Side-chain swaps in a minibinder directed at a bacterial adenylyl-sulfate kinase

The site on this bacterial adenylyl-sulfate kinase posed a problem of mixed chemistry. Hydrophobic side chains from two helices and a strand lay among acidic, basic and amide groups, so a binder had to cover nonpolar surface without stranding polar groups that would otherwise face water. All structures and binding effects described here were computed rather than measured, and the predictions may be mistaken.

Target sequence: MANLIWITGLSGSGKTTIGYEVFKHIKESQKDTVFLDGDTFRDILGNDLGHKLEDRLENARRIHRMCKFLISQDINVICATMSLYSEIHDLNRKMIENYFEIFIECSMDELIRRDQKGLYSQAINGERNDVVGINLVFDKPSDCDLIIENNTKEYLNVKVQNILNLIGETNETR

Starting binder sequence: RRKRKRRGKRGGRKITAEEFEEFMRILMEFKEANPPEDPEEAREAADDALDRFADKYPEFDEDLEALL

The predicted pose of the binder on its target:
Amino acid sequence: MANLIWITGLSGSGKTTIGYEVFKHIKESQKDTVFLDGDTFRDILGNDLGHKLEDRLENARRIHRMCKFLISQDINVICATMSLYSEIHDLNRKMIENYFEIFIECSMDELIRRDQKGLYSQAINGERNDVVGINLVFDKPSDCDLIIENNTKEYLNVKVQNILNLIGETNETR
Amino acid sequence: RRKRKRRGKRGGRKITAEEFEEFMRILMEFKEANPPEDPEEAREAADDALDRFADKYPEFDEDLEALL
Repeated sequence: MANLIWITGLSGSGKTTIGYEVFKHIKESQKDTVFLDGDTFRDILGNDLGHKLEDRLENARRIHRMCKFLISQDINVICATMSLYSEIHDLNRKMIENYFEIFIECSMDELIRRDQKGLYSQAINGERNDVVGINLVFDKPSDCDLIIENNTKEYLNVKVQNILNLIGETNETR
Repeated sequence: RRKRKRRGKRGGRKITAEEFEEFMRILMEFKEANPPEDPEEAREAADDALDRFADKYPEFDEDLEALL
């Protein structure tokens, strides 16, 4: 039975790096496995949408529908996405049996220090007003299956293994 | 959105990861070749690329169309 592994976090949190390593590990033994990156998805299937809250929520709904389809085709999905909305996480949990929700937690101080693509500095300087975590609200996951603190980029192997252990423990009880 | 000749889903054939990755590649290549200037053109480009995929894999047309 296919798994949805939903790896969520703010921009710059390291969710894509961690997600891709998880994907590589699972792909080695399970060939029907795909990696969905939220930014790539938006470039392909969401670029008719703006950057306001409602646009971001609609993009997250499209990602949900894509994940649900792939799971129905018996394809494992590792999805690295910001999509930090309780509505979507609740819908995933309700509609997808093998759903694993991982939150990559990175402090705002560290996100600002990393300043991926200049995003946080531009928001702080008033040069943009569409940055989640600065200008736009998000729902911190309260019911996720695992929180990984990623305030350092060290120990990637341990962080990835914790996710793999979560999935393995759950699959053993099925 | 143009309608395509449809086939009933029989025998439970499933899309493979490779076929899905081709779907995403076709969508990306189509948009890169014809960058849309506004959101309406972006939606039309997605619809056109879906039509191209459905030509090759008509058994998934309805499922993939529903994503947008």

The binder had 68 residues and three helices. Every swap was made in the binder, and each variant was built on the best design so far and compared with it.

The first variant changed Asp63 to Lys, Ala66 to Gly and Leu67 to His in the third helix. Asp63 had rested against target Phe69, Ala66 had grazed target Arg65, and Leu67 had lain against target Arg65 and Met66, with a backbone hydrogen bond to the former. The result was a poorer predicted binder. Lys63 hydrogen-bonded to target Ser72, but Gly66 and His67 made no lasting contact. Losing the leucine's nonpolar packing was a plausible cause, as was placing flexible glycine in a helix.

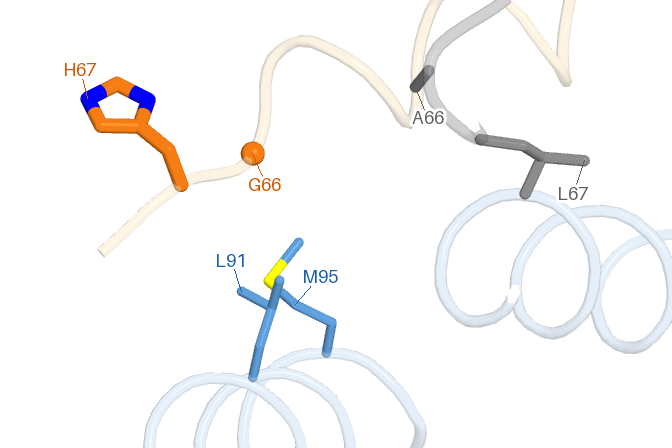
Leu67 to His and Ala66 to Gly are shown with target Leu91 and Met95, the old binder laid onto the new pose, with old side chains gray, new ones orange and target residues blue. Only one of the repeated predictions is pictured each time, with dashes for its possible hydrogen bonds; the discussion ignores those that don't recur across predictions.

Arg43 to Met was paired with Asp63 to Asn. Arg43 had touched target Asp48 while lying near the like charge of target Arg62, and Asp63 had touched target Phe69. The pair was computed to be unfavorable. Met43 did not engage the target. Asn63 stayed on Phe69, but binder Leu64 left that ring, while binder Ile15 reached target Ile75. Any relief of repulsion at position 43 was apparently outweighed, perhaps by the lost contacts with Asp48 and Phe69.

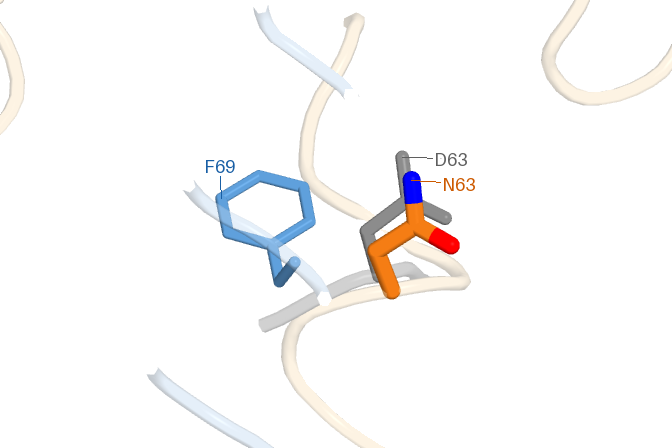
Asp63 to Asn is shown with target Phe69.

Another variant changed Asn34 to Ala in a loop and Glu44 to Asp in the second helix. Neither original residue had made steady contact with the target. These swaps were predicted to be helpful, and the variant became the best design so far. The new residues also stayed clear of the target, and binder Pro39 lost its contact with target Asp48, so the contacts did not explain the gain.

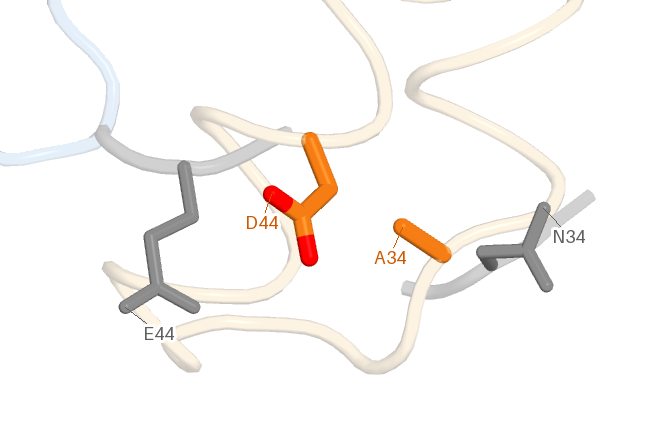
Asn34 to Ala and Glu44 to Asp are shown, with no target residue near enough to be drawn.

Thr16 to Ala, Glu21 to Ser and Leu27 to Pro were tried together. Thr16 had brushed target Asp32 and Ile75, Glu21 had leaned on target Val34, and Leu27 had covered target Ile44 and Leu45. The set was predicted to destabilize the complex. The binder shifted, with Ala16 only skimming Ile75, Ser21 only skimming Val34, and Pro27 retaining Ile44 alone. Despite new contacts elsewhere, binder Met24 left Ile44 and binder Ala17 lost its backbone hydrogen bond to Asp32. Proline lacks the amide hydrogen that a helix needs and may have distorted the first helix.

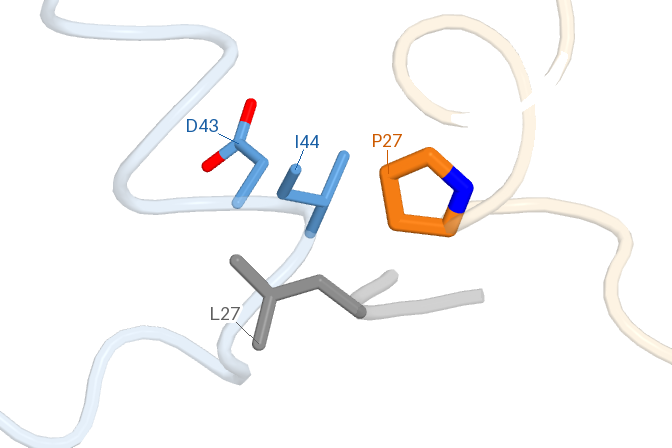
Leu27 to Pro is shown with target Asp43 and Ile44, the old binder laid onto the new pose.

The next variant combined Ala17 to Val, Met28 to Arg and Ala46 to Gln. Ala17 had touched target Asp32 and formed a backbone hydrogen bond with it, Met28 had rested on target Ile44, and Ala46 had had no steady partner. The combination was predicted to boost binding and was carried forward as the best design so far. Val17 fitted against target Asp32, Val34 and Ile75, and binder Phe20 gained target Leu36. Arg28 formed a salt bridge with target Asp43, as did binder Lys31, which left Ile44. Gln46 hydrogen-bonded to target Asn47 and Asp48. Fuller nonpolar packing and better-matched polar groups could both have contributed, and no single swap could be credited.

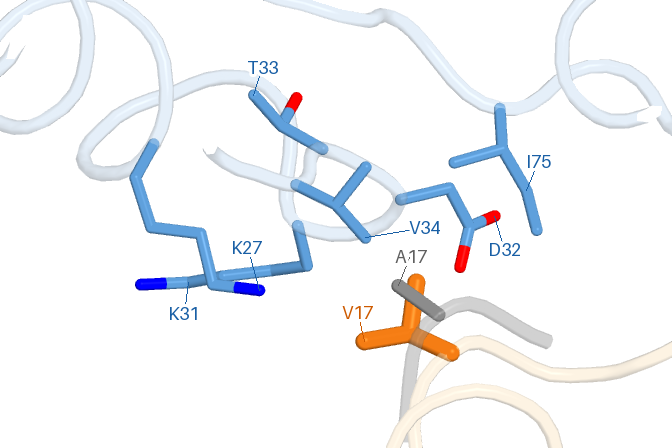
Ala17 to Val is shown with target Lys27, Lys31, Asp32, Thr33, Val34 and Ile75.

Met24 to His, Arg43 to Lys and Leu68 to Gln followed. Met24 had spanned target Ile44 and Leu45, Arg43 had touched target Asp48, and Leu68 had lain against target Leu45 and Arg62. This variant was a much poorer predicted binder. His24 reached only Ile44, Lys43 had no steady partner, and Gln68 traded its packing for a backbone hydrogen bond to target Arg65. The salt bridge from binder Arg28 also disappeared. Two nonpolar side chains had been withdrawn from Leu45 at once, which may have left it poorly covered.

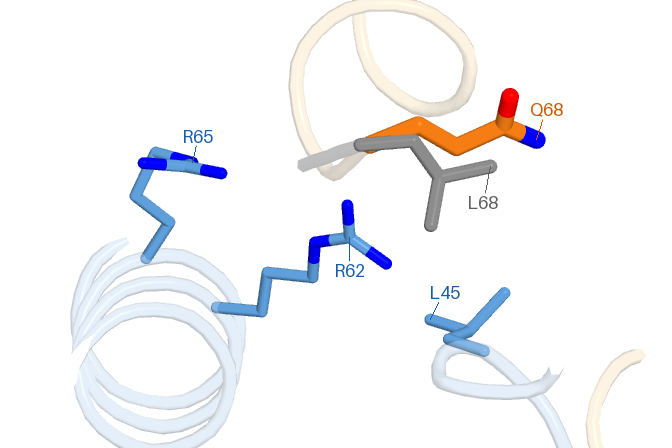
Leu68 to Gln is shown with target Leu45, Arg62 and Arg65.

Met24 to Val was then combined with Ala42 to Arg. Besides the methionine's hold on target Ile44 and Leu45, this altered an alanine nestled against target Asn47 and Asp48. The pair was predicted to diminish binding. Arg42 stayed on Asn47 and hydrogen-bonded to its backbone but no longer touched Asp48. Val24, like histidine before it, reached Ile44 alone, and binder Leu27 also slipped off Leu45. The length and flexibility of methionine probably helped it span both target residues, although the arginine could have shared the blame.

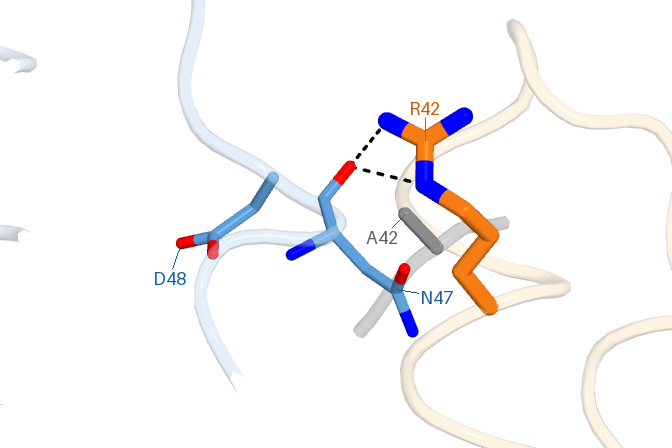
Ala42 to Arg is shown with target Asn47 and Asp48.

A further variant changed Phe20 to Ala, Leu27 to Ile and Ala66 to Leu. Phe20 had sat among target Leu36, Met66 and Leu70, Leu27 had covered target Ile44 and Leu45, and Ala66 had made a backbone hydrogen bond to target Arg65. The swaps were computed to be strongly unfavorable. Ile27 and Leu66 preserved their predecessors' contacts, whereas Ala20 merely grazed target Val34, Leu70 and Ile75. Binder Val17 lost Val34 and Ile75, and binder Met24 lost Ile44. The likeliest explanation was that a methyl group could not fill the space left by the aromatic ring, loosening the neighboring packing.

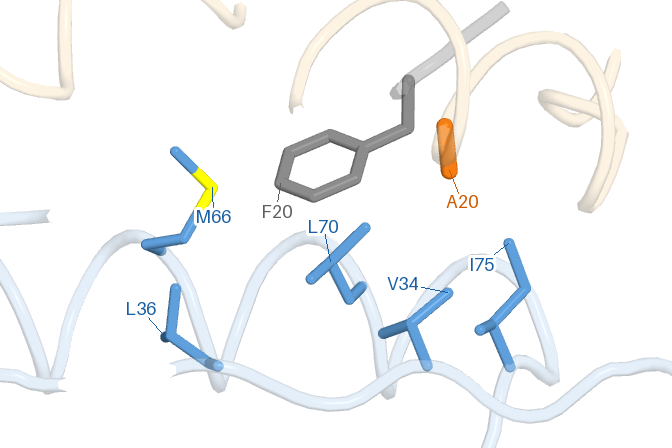
Phe20 to Ala is shown with target Val34, Leu36, Met66, Leu70 and Ile75.

Lys31 to Gln and Pro36 to Lys were tested with Leu68 to Gln. Lys31 had formed a salt bridge with target Asp43, Pro36 had brushed target Asn47, and Leu68 had touched target Leu45 and Arg62. The set was predicted to be harmless but offered no clear gain and was not retained. Gln31 hydrogen-bonded to target Asn47 and the backbone of target Ile44, Lys36 made no steady contact, and Gln68 formed backbone hydrogen bonds with target Arg62 and Arg65. These bonds may have offset the loss of the salt bridges from both Lys31 and binder Arg28. The tolerance of Gln68 here suggested that its earlier variant had suffered mainly from the changes at positions 24 and 43.

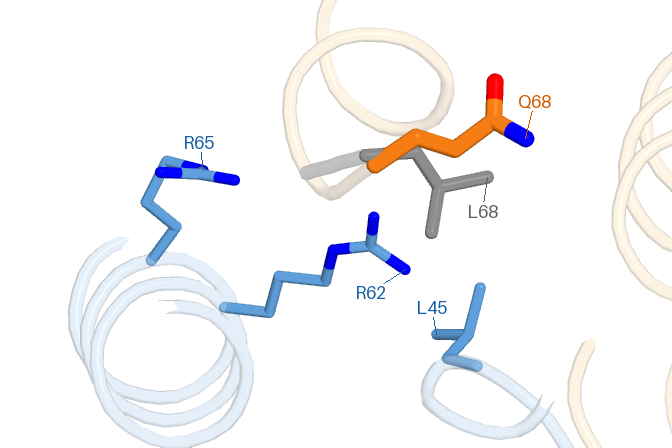
Leu68 to Gln is shown with target Leu45, Arg62 and Arg65.

Lys14 to Arg, Val17 to Lys and Gln46 to Leu came next. Lys14 had touched target Gln73 and paired with target Asp74, Val17 had fitted against target Asp32, Val34 and Ile75, and Gln46 had hydrogen-bonded to target Asn47 and Asp48. The changes were predicted to be very harmful. The binder could not be placed reliably, so no new contacts could be assigned. A long, charged lysine may have been ill-suited to the partly nonpolar niche of Val17, and leucine could not reproduce the glutamine's side-chain hydrogen bonds.

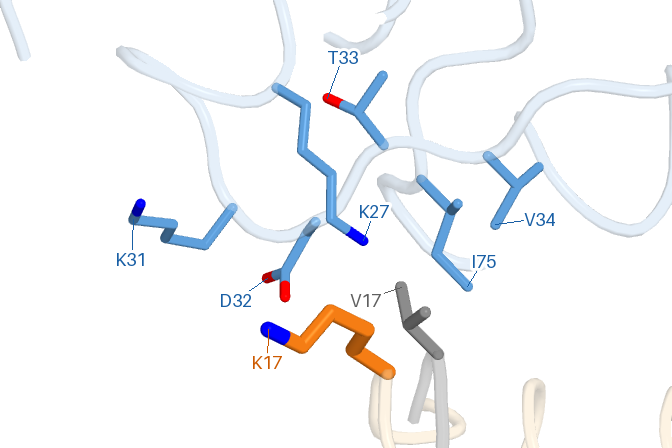
Val17 to Lys is shown with target Lys27, Lys31, Asp32, Thr33, Val34 and Ile75.

Three swaps introduced the same aromatic residue: Arg1 to Tyr, Leu27 to Tyr and Leu64 to Tyr. Arg1 had been near the like charge of target Arg62, Leu27 had covered target Ile44 and Leu45, and Leu64 had touched target Phe69. Together they were predicted to destabilize the complex severely. Tyr1 had no steady partner, while Tyr27 and Tyr64 kept the leucines' partners. Binder Arg28 lost its salt bridge, and binder Ala66 its backbone hydrogen bond. The bulkier rings may have disturbed the fit, but the contacts did not account for so large an effect.

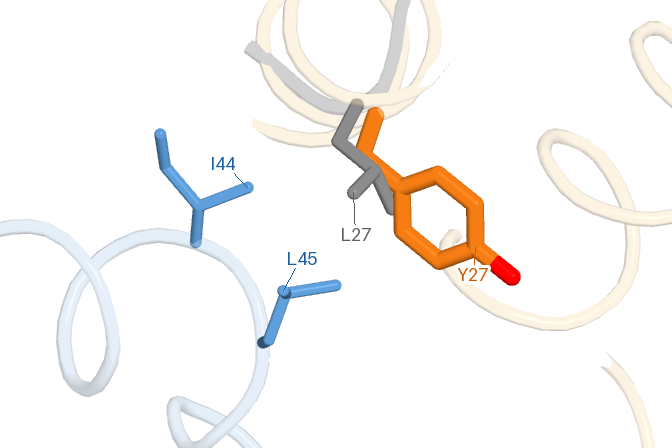
Leu27 to Tyr is shown with target Ile44 and Leu45.

Ile15 to Val, Val17 to Glu and Lys31 to Tyr were made together. Ile15 had lain against target Phe69 and Gln73, with a backbone hydrogen bond to the latter. Val17 had met target Asp32, Val34 and Ile75, and Lys31 had paired with target Asp43. A far poorer predicted binder resulted, with no trustworthy arrangement of the complex. Glutamate at position 17 would have brought negative charge close to Asp32 and to nonpolar side chains, a plausible cause that could not be separated from the other swaps.

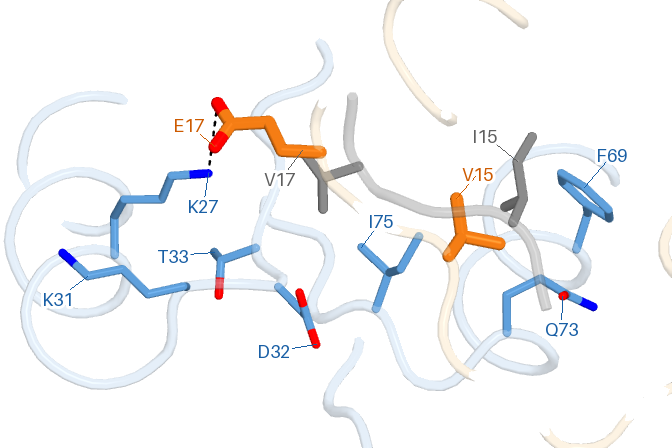
Val17 to Glu and Ile15 to Val are shown with target Lys27, Lys31, Asp32, Thr33, Phe69, Gln73 and Ile75.

Lys14 to Ala and Leu27 to Ser shortened two side chains. The lysine had touched target Gln73 and formed a salt bridge with target Asp74, and the leucine had covered target Ile44 and Leu45. The pair was computed to be about neutral and was not adopted. Ala14 kept only Gln73, Ser27 made just glancing contact, and binder Gln46 lost its hydrogen bonds. Binder Phe23, however, gained Leu45 and binder Leu67 gained target Phe69, perhaps in compensation. Neither original side chain seemed essential, so the earlier setbacks involving position 27 probably reflected the incoming residues or accompanying swaps.

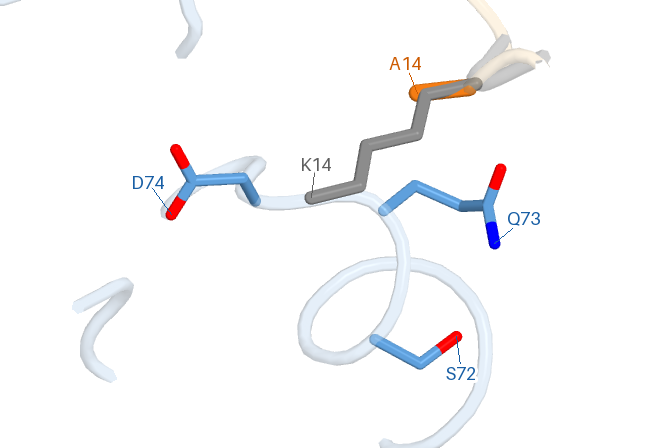
Lys14 to Ala is shown with target Ser72, Gln73 and Asp74.

Another variant carried Ile15 to Tyr, Val17 to Asn and Pro36 to His. Ile15 had engaged target Phe69 and Gln73, Val17 had engaged target Asp32, Val34 and Ile75, and Pro36 had only brushed target Asn47. The swaps were predicted to diminish binding sharply, and the binder's position was too uncertain to describe contacts. Every polar replacement of Val17, whether basic, acidic or neutral, had now coincided with this outcome. That pattern suggested a need for a nonpolar side chain there, although the bulky Tyr15 could also have interfered.

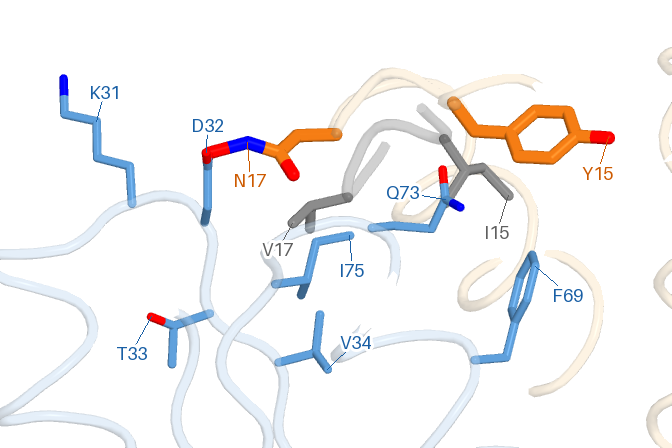
Val17 to Asn and Ile15 to Tyr are shown with target Lys31, Asp32, Thr33, Val34, Phe69, Gln73 and Ile75.

Gln46 to His was paired with Leu68 to Met. Gln46 had hydrogen-bonded to target Asn47 and Asp48, and Leu68 had touched target Leu45 and Arg62. Predicted binding was essentially unchanged, and the best design so far stood. His46 hydrogen-bonded to Asn47 and the backbone of target Ile44 while resting against Leu45 and Asp48. Met68 stayed on Leu45 and made a backbone hydrogen bond to Arg62. Each replacement preserved much of the original chemistry, which probably explained the tolerance.

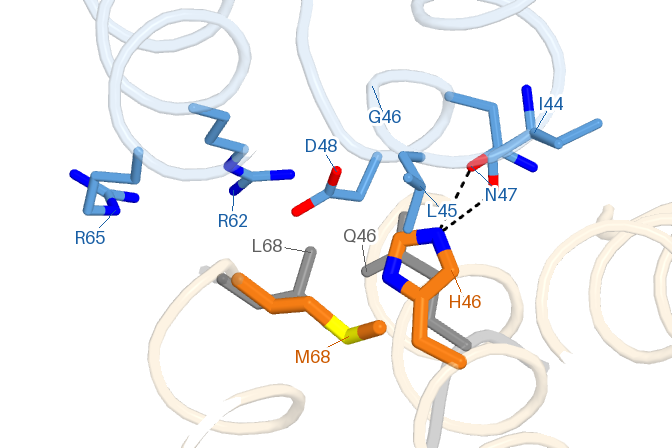
Gln46 to His and Leu68 to Met are shown with target Ile44, Leu45, Gly46, Asn47, Asp48, Arg62 and Arg65.

The best design overall carried Ala17 to Val, Met28 to Arg, Asn34 to Ala, Glu44 to Asp and Ala46 to Gln. It was a far better predicted binder than the starting design, and its interface was modelled with confidence.

Final binder sequence: RRKRKRRGKRGGRKITVEEFEEFMRILREFKEAAPPEDPEEARDAQDDALDRFADKYPEFDEDLEALL

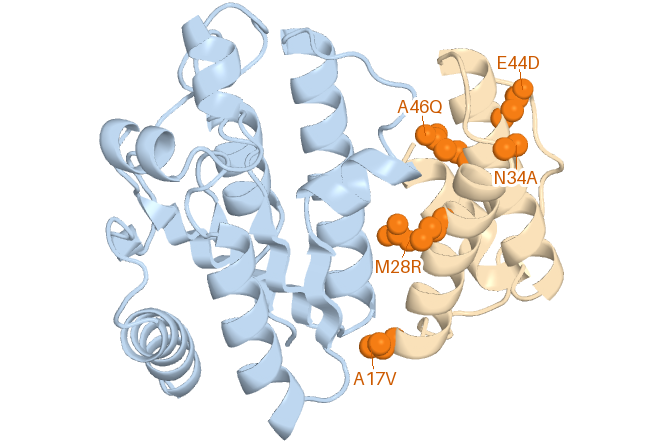
The whole final complex is shown with the target pale blue, the binder pale orange and the side chains that differ from the start as orange spheres.

The predictions favored a nonpolar core along the binder's first helix, with the caveat that every variant held several swaps. This meant a compact hydrophobic residue at position 17 against target Val34 and Ile75, a large one such as phenylalanine at 20 against target Leu36, Met66 and Leu70, and a long, flexible one such as methionine at 24 across target Ile44 and Leu45. Binder Ile15, Leu64 and Leu67 extended this cover to target Phe69 and Met66, and variants that replaced them fared worse. At the rim, the predictions favored keeping binder Ala42 and Arg43 beside target Asp48 and retaining binder Asp63. They also accommodated basic residues at 28 and 31 facing target Asp43 and glutamine or histidine at 46 facing target Asn47, though individual polar links appeared replaceable. Positions 14, 27, 31, 36 and 68 each tolerated some change. The swaps to avoid, on these predictions, were polar residues at 17, a small residue at 20, loss of reach at 24, proline or glycine within the contacting helices, and tyrosines in place of the interface leucines.